# Minibinder mutants against an alkaline shock protein

The target is the alkaline shock protein of unclassified Candidatus Arthromitus.

Target sequence: MNNSIGIVKISDDVITVIAGIAASEVKGVYPLFNSNSGIDSFNKKNIAKGIKVNLSDNKTSIDISVAVEYGIKIPSVIRELQENVKTQVEMFTGVKMQEINVFVQKVISKSE

Starting binder: MPRIVYIARPLGDGRARVRWYDVEDPDEGDRVVEFSLELFEIYLAQLREEIKGDPDYELIEEN

Here is the predicted structure of the unmutated complex.
Amino acid sequence: MNNSIGIVKISDDVITVIAGIAASEVKGVYPLFNSNSGIDSFNKKNIAKGIKVNLSDNKTSIDISVAVEYGIKIPSVIRELQENVKTQVEMFTGVKMQEINVFVQKVISKSE
Amino acid sequence: MPRIVYIARPLGDGRARVRWYDVEDPDEGDRVVEFSLELFEIYLAQLREEIKGDPDYELIEEN
């Protein structure tokens, strides 16, 4: 809607794509999107579907739905996820995200 | 004095929320993660073990 924090024109679509890439870089975390049949696995064609960006007035926030891999250290991985998203969005767009919200929907087990 | 503070609480609808922030960097904003209660218990067990005895961290569990 309006320009934020010193950037002339940054769309929520650009931020969404950057956040999706940043989230996909974190091992053991799988960004998700909602569908009528449940939560589907992240893929490159749907990189932005599990992410909501809000750029209103004083509130800049990102909401990210994810699955986590069974057996990982969830606190460490979520911290890494939130920090990488914040860092990359700020680096590429100059927009400072005030809230990074993660919704852990499920655990994924690897089949052996 | 802790540097990283976690505030964890159940939401009463089968979900739970954990908010964390860096005390020395208040302008960085808040980070929130939400879980089902099942995953929340796993998360808390891991978090308690990770920060055990470390004065840089504080975990506040609310009801």
């Amino acid at each position: 809607m309006n320009n934020s924090i010193g950037i002339v024109k940054i769309s929520d679509d650009v931020i969404t794509v950057i956040a999706g890439i940043a989230a996909s870089e974190v091992k053991g975390v799988y960004p998700l999107f909602n569908s009528n049949s449940g939560i589907d696995s992240f893929n490159k064609k749907n990189i932005a579907k599990g992410i909501k960006v809000n750029l209103s007035d004083n509130k800049t926030s990102i909401d990210i739905s994810v699955a986590v891999e069974y057996g990982i250290k969830i606190p460490s991985v979520i911290r890494e996820l939130q920090e990488n998203v914040k860092t990359q969005v700020e680096m590429f767009t100059g927009v400072k995200m005030q809230e990074i919200n993660v919704f852990v929907q499920k655990v994924i087990s690897k089949s052996e | 004095m802790p540097r990283i503070v976690y505030i964890a609480r159940p939401l009463g609808d089968g979900r739970a929320r954990v908010r964390w922030y860096d005390v020395e960097d208040p302008d960085e904003g808040d980070r929130v993660v939400e879980f089902s209660l099942e995953l929340f218990e796993i998360y808390l067990a891991q978090l308690r073990e990770e920060i055990k005895g470390d004065p840089d961290y504080e975990l506040i569990e609310e009801n």

All structures and binding outcomes here are computed predictions, not measurements.

## W20T

The W20T mutant is expected to bind about as well as the parent sequence (the best design so far, here the starting binder). W20, on binder strand 2, lies against the target's helical R79 and E83 and hydrogen-bonds to its Q82. The smaller threonine makes no lasting contact, and binder E28 also slips off target K86. The indole appears dispensable, but the parent stays.

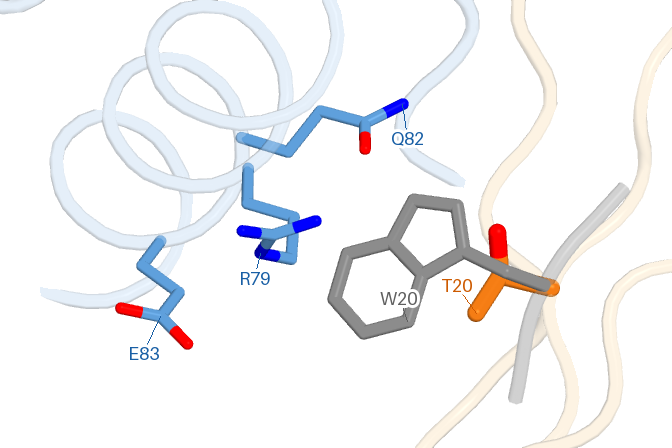
W20T beside target R79, Q82 and E83, with the old side chain in gray, the new one in orange and target residues in blue. These views use one predicted model apiece and draw its polar contacts as dashes; the text follows the consensus of the predictions, so the two can differ.

## Y43V+E50V

Against the parent sequence, Y43V+E50V is predicted to be far worse. Both positions are on binder helix 1, where Y43 covers target I74 and P75 and E50 forms a salt bridge with target R79. The mutant cannot be placed reliably on the target. Valine has neither the ring's reach nor the charge, and it suits helices poorly, so either mutation could be responsible.

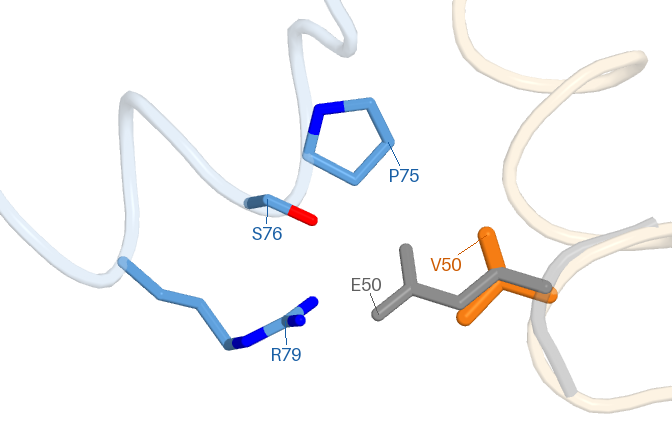
E50V near target P75, S76 and R79, with the mutant laid onto the earlier design's pose.

## G29P+R31F

In our computational screen, G29P+R31F is predicted to strengthen binding. G29, in the loop before binder strand 3, only grazes target Q98, whereas proline nestles against K86, Q98, E99 and I100. On the strand itself, R31 touches target Q82 and forms a salt bridge with E83. Phenylalanine gives up that bridge and rests against Q82, K86 and I100.

Binder V32 loses its contact with target N101, and F35 its contact with I74. The added nonpolar burial probably outweighs these losses, and proline may stiffen the loop, though neither mutation is tested alone. The pair is carried forward into the parent sequence.

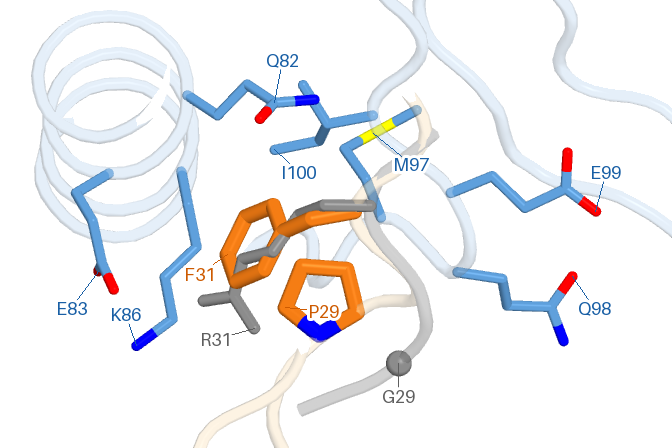
G29P+R31F among target Q82, E83, K86 and M97 to I100.

## D27E+E28Y

The D27E+E28Y mutant will presumably match the parent sequence in binding. In the binder loop, D27 brushes target K96, while E27 has no persistent partner. Tyrosine at 28 still leans on target K86 but cannot form the glutamate's salt bridge. That ion pair may be worth little, as is common near solvent. Neither mutation is kept.

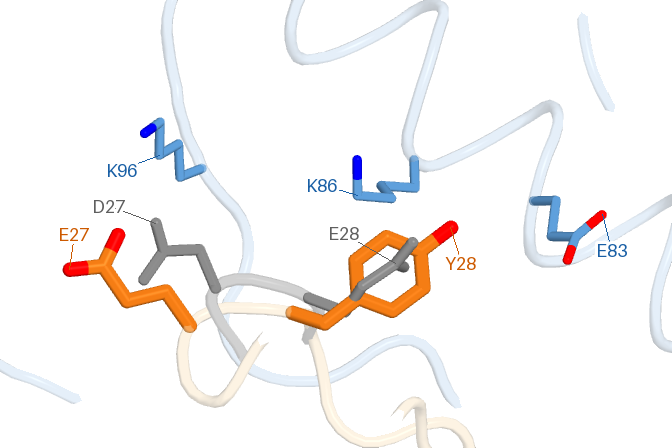
D27E+E28Y with target E83, K86 and K96.

## D27E

Compared with the parent sequence, D27E alone is predicted to be equivalent. The longer side chain keeps the charge and drops the faint contact with target K96, which seems to contribute little. This also suggests that the previous mutant was not hiding large opposing effects. D27 stays.

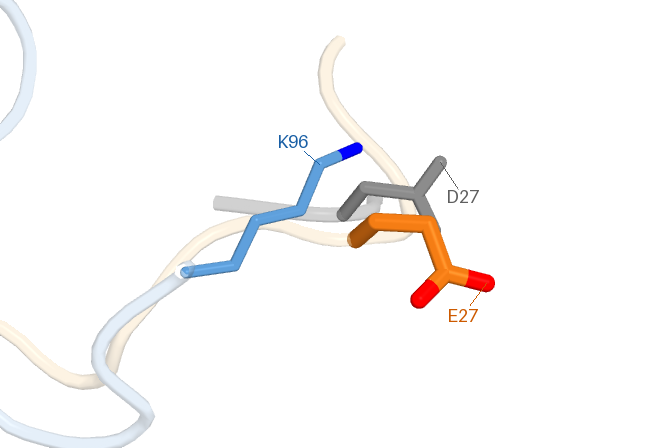
D27E near target K96.

## P29F+V32N

Our screen predicts essentially unchanged binding for P29F+V32N. Phenylalanine keeps the proline's target partners and adds M97. Asparagine retains the backbone hydrogen bonds from binder position 32 to target Q82, I100 and V102, and now touches and hydrogen-bonds to N101. Meanwhile, binder L39 loses target V104. The extra contacts bring no net gain, so the parent is retained.

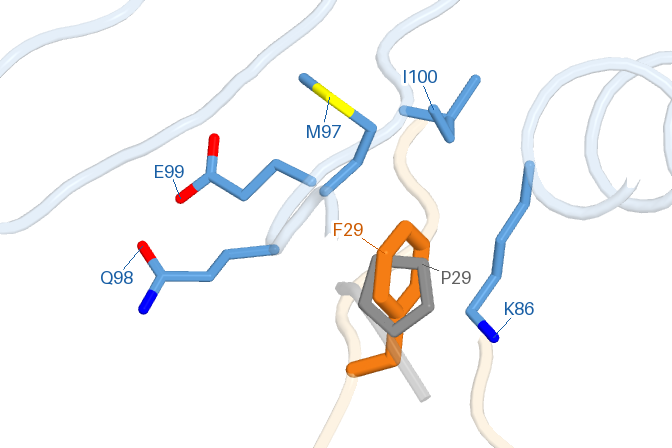
P29F against target K86 and M97 to I100.

## V32L

V32L should bind on a par with the parent sequence, according to the prediction. Leucine reaches target N101 and leaves the hydrogen bonds to Q82, I100 and V102 intact. Those bonds use the binder's main chain, which likely explains why the side chain matters so little. Valine stays.

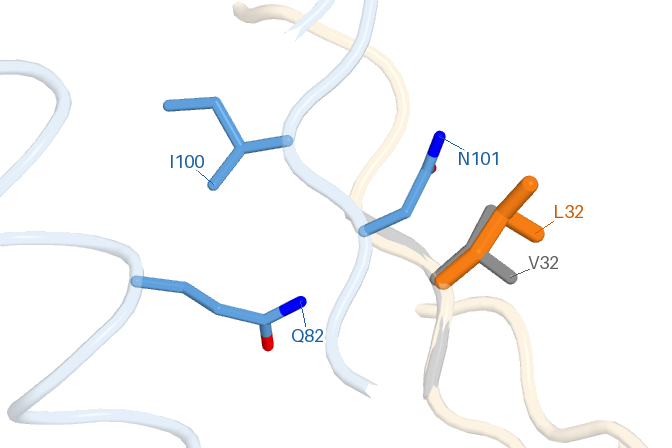
V32L with target Q82, I100 and N101.

## D30I

Set against the parent sequence, D30I comes out about equal in predicted binding. D30, on binder strand 3, pairs with the backbone of target Q98 and I100, but its charge sits close to the similarly negative E99. Isoleucine keeps the pairing and removes that repulsion. Binder V32 regains target N101, while P29 loses E99 and I100 and L39 loses V104. The changes may cancel, and the mutation is dropped.

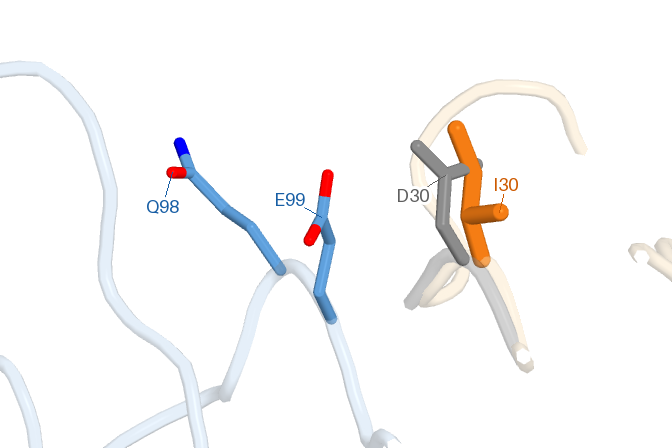
D30I beside target Q98 and E99.

## F35M

In the screen, F35M is predicted to strengthen binding. F35, on binder strand 3, rests on target V104, which methionine only skims. Binder L39 gains contact with target I74, while V33 loses V102 and Q46 loses its packing against I74.

These contacts do not clearly explain the gain. One possibility is that the flexible methionine lets helix 1 settle more comfortably over the target's nonpolar patch. F35M joins G29P+R31F in the parent sequence.

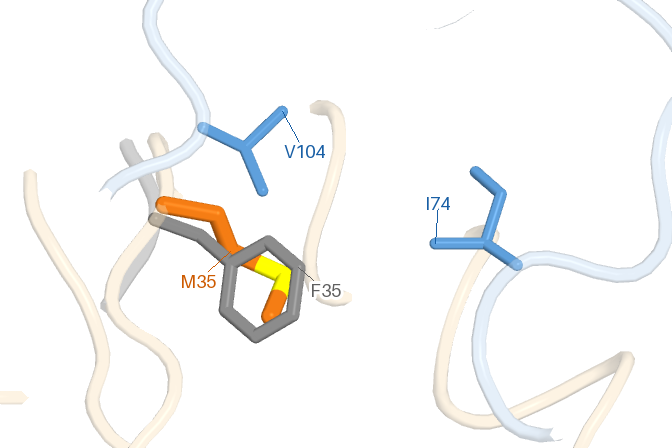
F35M near target I74 and V104.

## F31W+Y43E

The F31W+Y43E mutant is expected to bind far more weakly than the parent sequence. Binder F31 normally fits against target Q82, K86 and I100, and Y43 against I74 and P75, but the mutant has no dependable binding mode. Tryptophan may be too bulky, or glutamate may be unwelcome on the nonpolar patch. The effects cannot be separated, and both mutations are discarded.

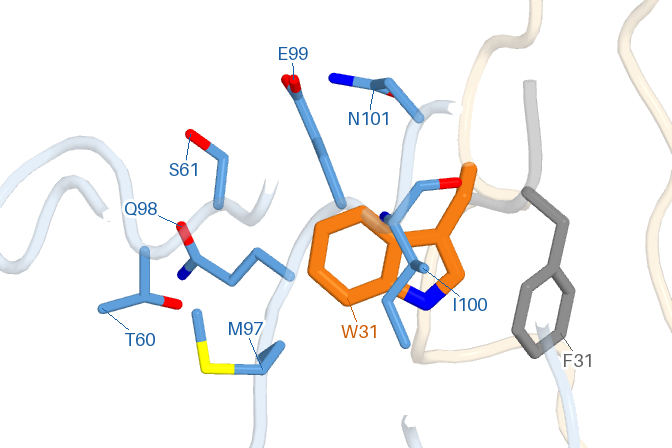
F31W near target T60, S61 and M97 to N101, with the mutant laid onto the earlier design's pose.

## L39M+Y43D

Relative to the parent sequence, L39M+Y43D is predicted to be much worse. L39, on binder helix 1, contacts target I74, V104 and V107, next to where Y43 covers I74 and P75. Again the binder's placement becomes uncertain. Methionine is a mild substitute for leucine, whereas aspartate is short and charged.

Valine, glutamate and aspartate at position 43 all accompany large predicted losses. Removal of the ring is the likeliest shared cause, although each comes with a second mutation. The parent stays.

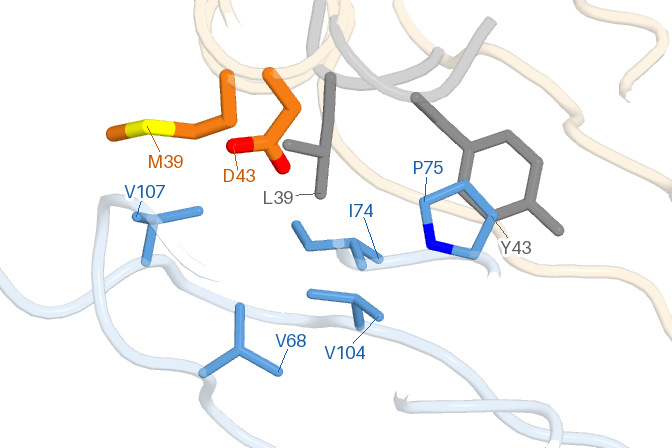
L39M+Y43D with target V68, I74, P75, V104 and V107.

## W20T on the current parent

Our screen again predicts little change in binding for W20T. Threonine gives up the tryptophan's contacts with target R79, Q82 and E83, including the hydrogen bond to Q82. Binder F31 picks up target E83, while E28 loses K86 and P29 loses E99. The indole thus looks optional in both backgrounds, though W20 is retained.

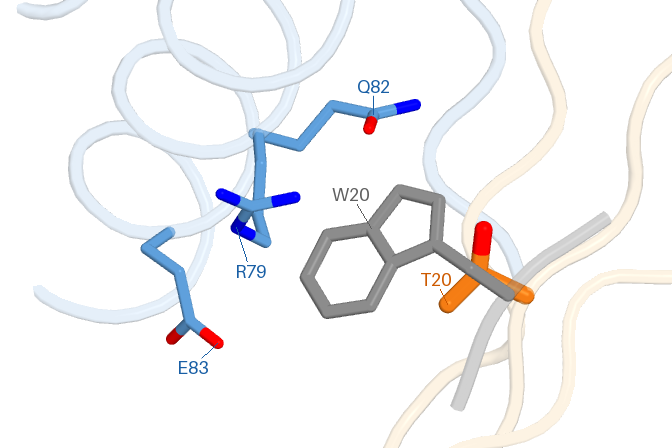
W20T beside target R79, Q82 and E83.

## Y57D

Y57D will presumably bind much more weakly than the parent sequence. Y57, on binder strand 4, makes only glancing contact with target R79, and aspartate makes none that lasts. Binder P29 also loses target E99, and L39 loses I74.

So little direct contact hardly accounts for so large a drop. The tyrosine may support the binder's own fold, which a small charged residue could unsettle. Y57 stays.

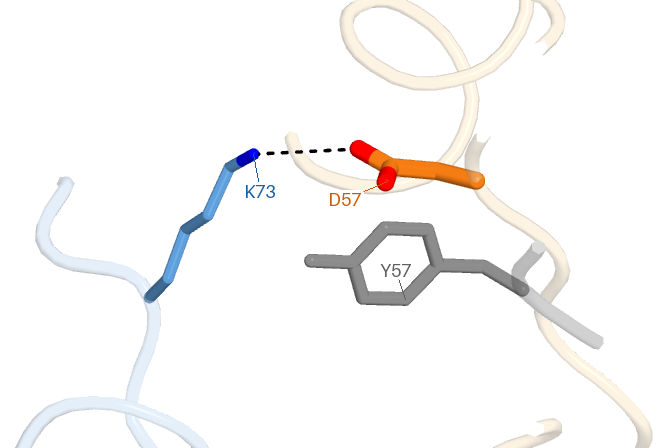
Y57D near target K73, with the old binder laid onto the new pose.

## D30I on the current parent

Against the updated parent sequence, D30I is once more predicted to be equivalent. Backbone pairing with target Q98 and I100 persists, and binder P29 loses target E99. As before, the main chain seems to do the work at this position, and the mutation is not adopted.

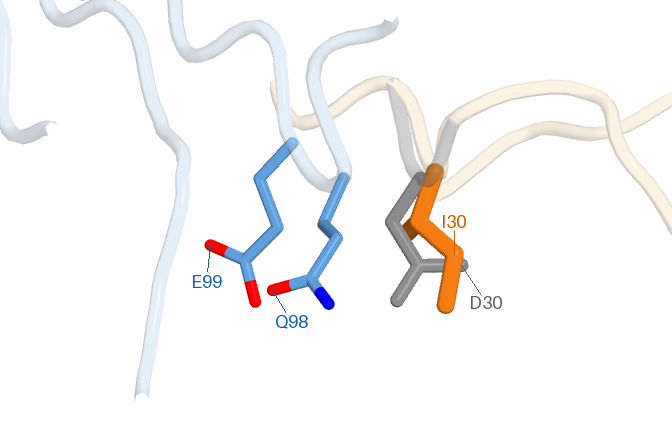
D30I with target Q98 and E99.

## Y6L+E34K

In our computational screen, Y6L+E34K is predicted to weaken binding. Leucine on binder strand 1 cannot make the tyrosine's hydrogen bond to target R79. Lysine at 34 keeps the glutamate's backbone pairing with target V102 and V104 and its contact with F103.

Elsewhere, binder W20 loses packing against target Q82, P29 loses E99, F31 gains E83, and E28 comes close to the like-charged E83. The missing hydrogen bond is a plausible cause, but the charge reversal could also contribute. Neither mutation is kept.

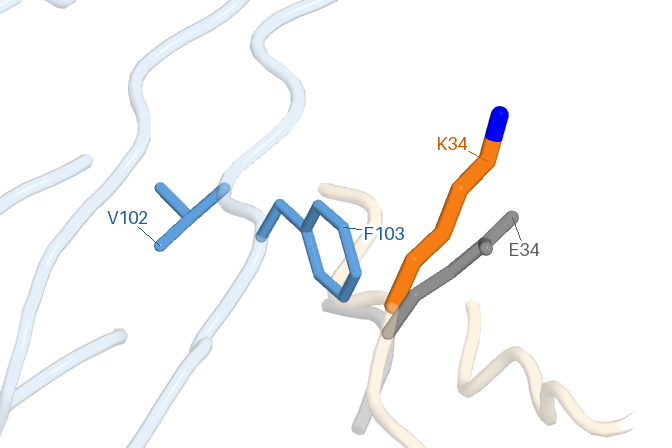
E34K beside target V102 and F103.

## I7V

The I7V mutant is expected to bind much like the parent sequence. Neither residue at this position on binder strand 1 engages the target consistently, and the binder apparently tolerates losing a methyl group. I7 stays.

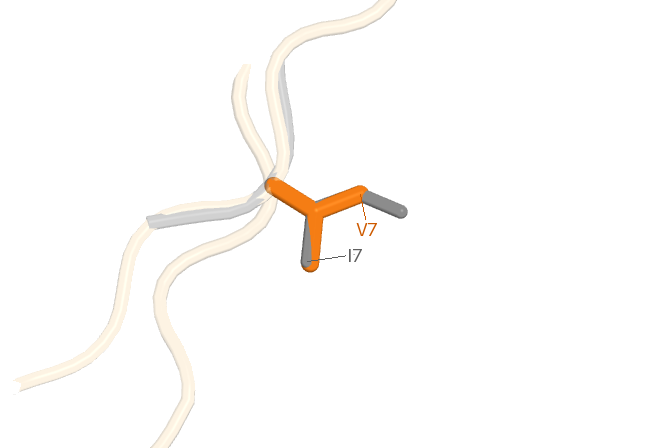
I7V, with no target residue close enough to be drawn.

## V32M

Compared with the parent sequence, V32M is about level in predicted binding. Methionine keeps the backbone hydrogen bonds to target Q82, I100 and V102 and the contact with N101, and extends to F103. As with asparagine and leucine, the new side chain offers no evident advantage, so valine remains.

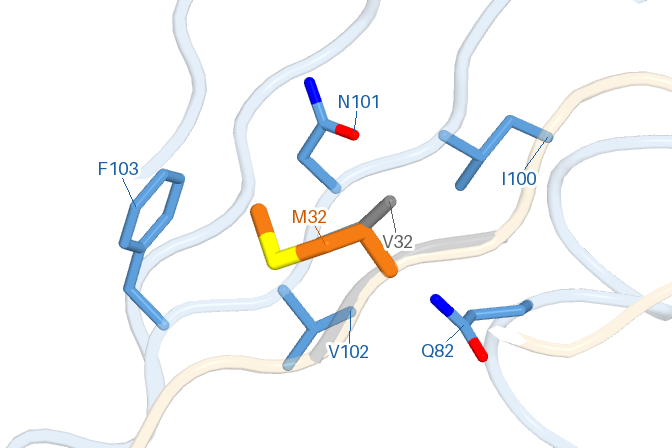
V32M with target Q82 and I100 to F103.

## Final design

The best design carries G29P+R31F+F35M. It is predicted to bind better than the starting binder, with a confidently modelled interface.

Final sequence: MPRIVYIARPLGDGRARVRWYDVEDPDEPDFVVEMSLELFEIYLAQLREEIKGDPDYELIEEN

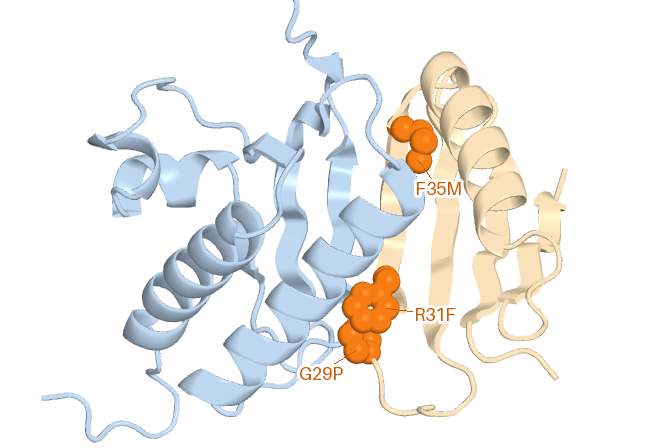
The final complex, with the target in pale blue, the binder in pale orange and side chains that differ from the start as orange spheres.

## What the target wants from a binder

The predictions favor a binder strand that pairs with the target backbone from Q98 to V104, here through positions 30, 32 and 34. Side chains at 30 and 32 have considerable latitude. Beside this strand, they favor nonpolar cover of target Q82, K86 and I100, supplied jointly by P29 and F31, even at the cost of a salt bridge.

They also favor a helix across target I74, P75, V104 and V107, using the hydrophobic L39, Y43 and L47, with methionine preferred to phenylalanine at nearby position 35. Polar partners complete the modelled interface: Q46 for the backbone of target I72 and I74, and Y6 and E50 for R79, although their individual contributions are untested.

The predictions argue against small or acidic residues at 43, aspartate in place of Y57, and the Y6L+E34K combination. Binder positions 20, 27 and 28 appear tolerant, and extra contacts alone do not ensure stronger predicted binding.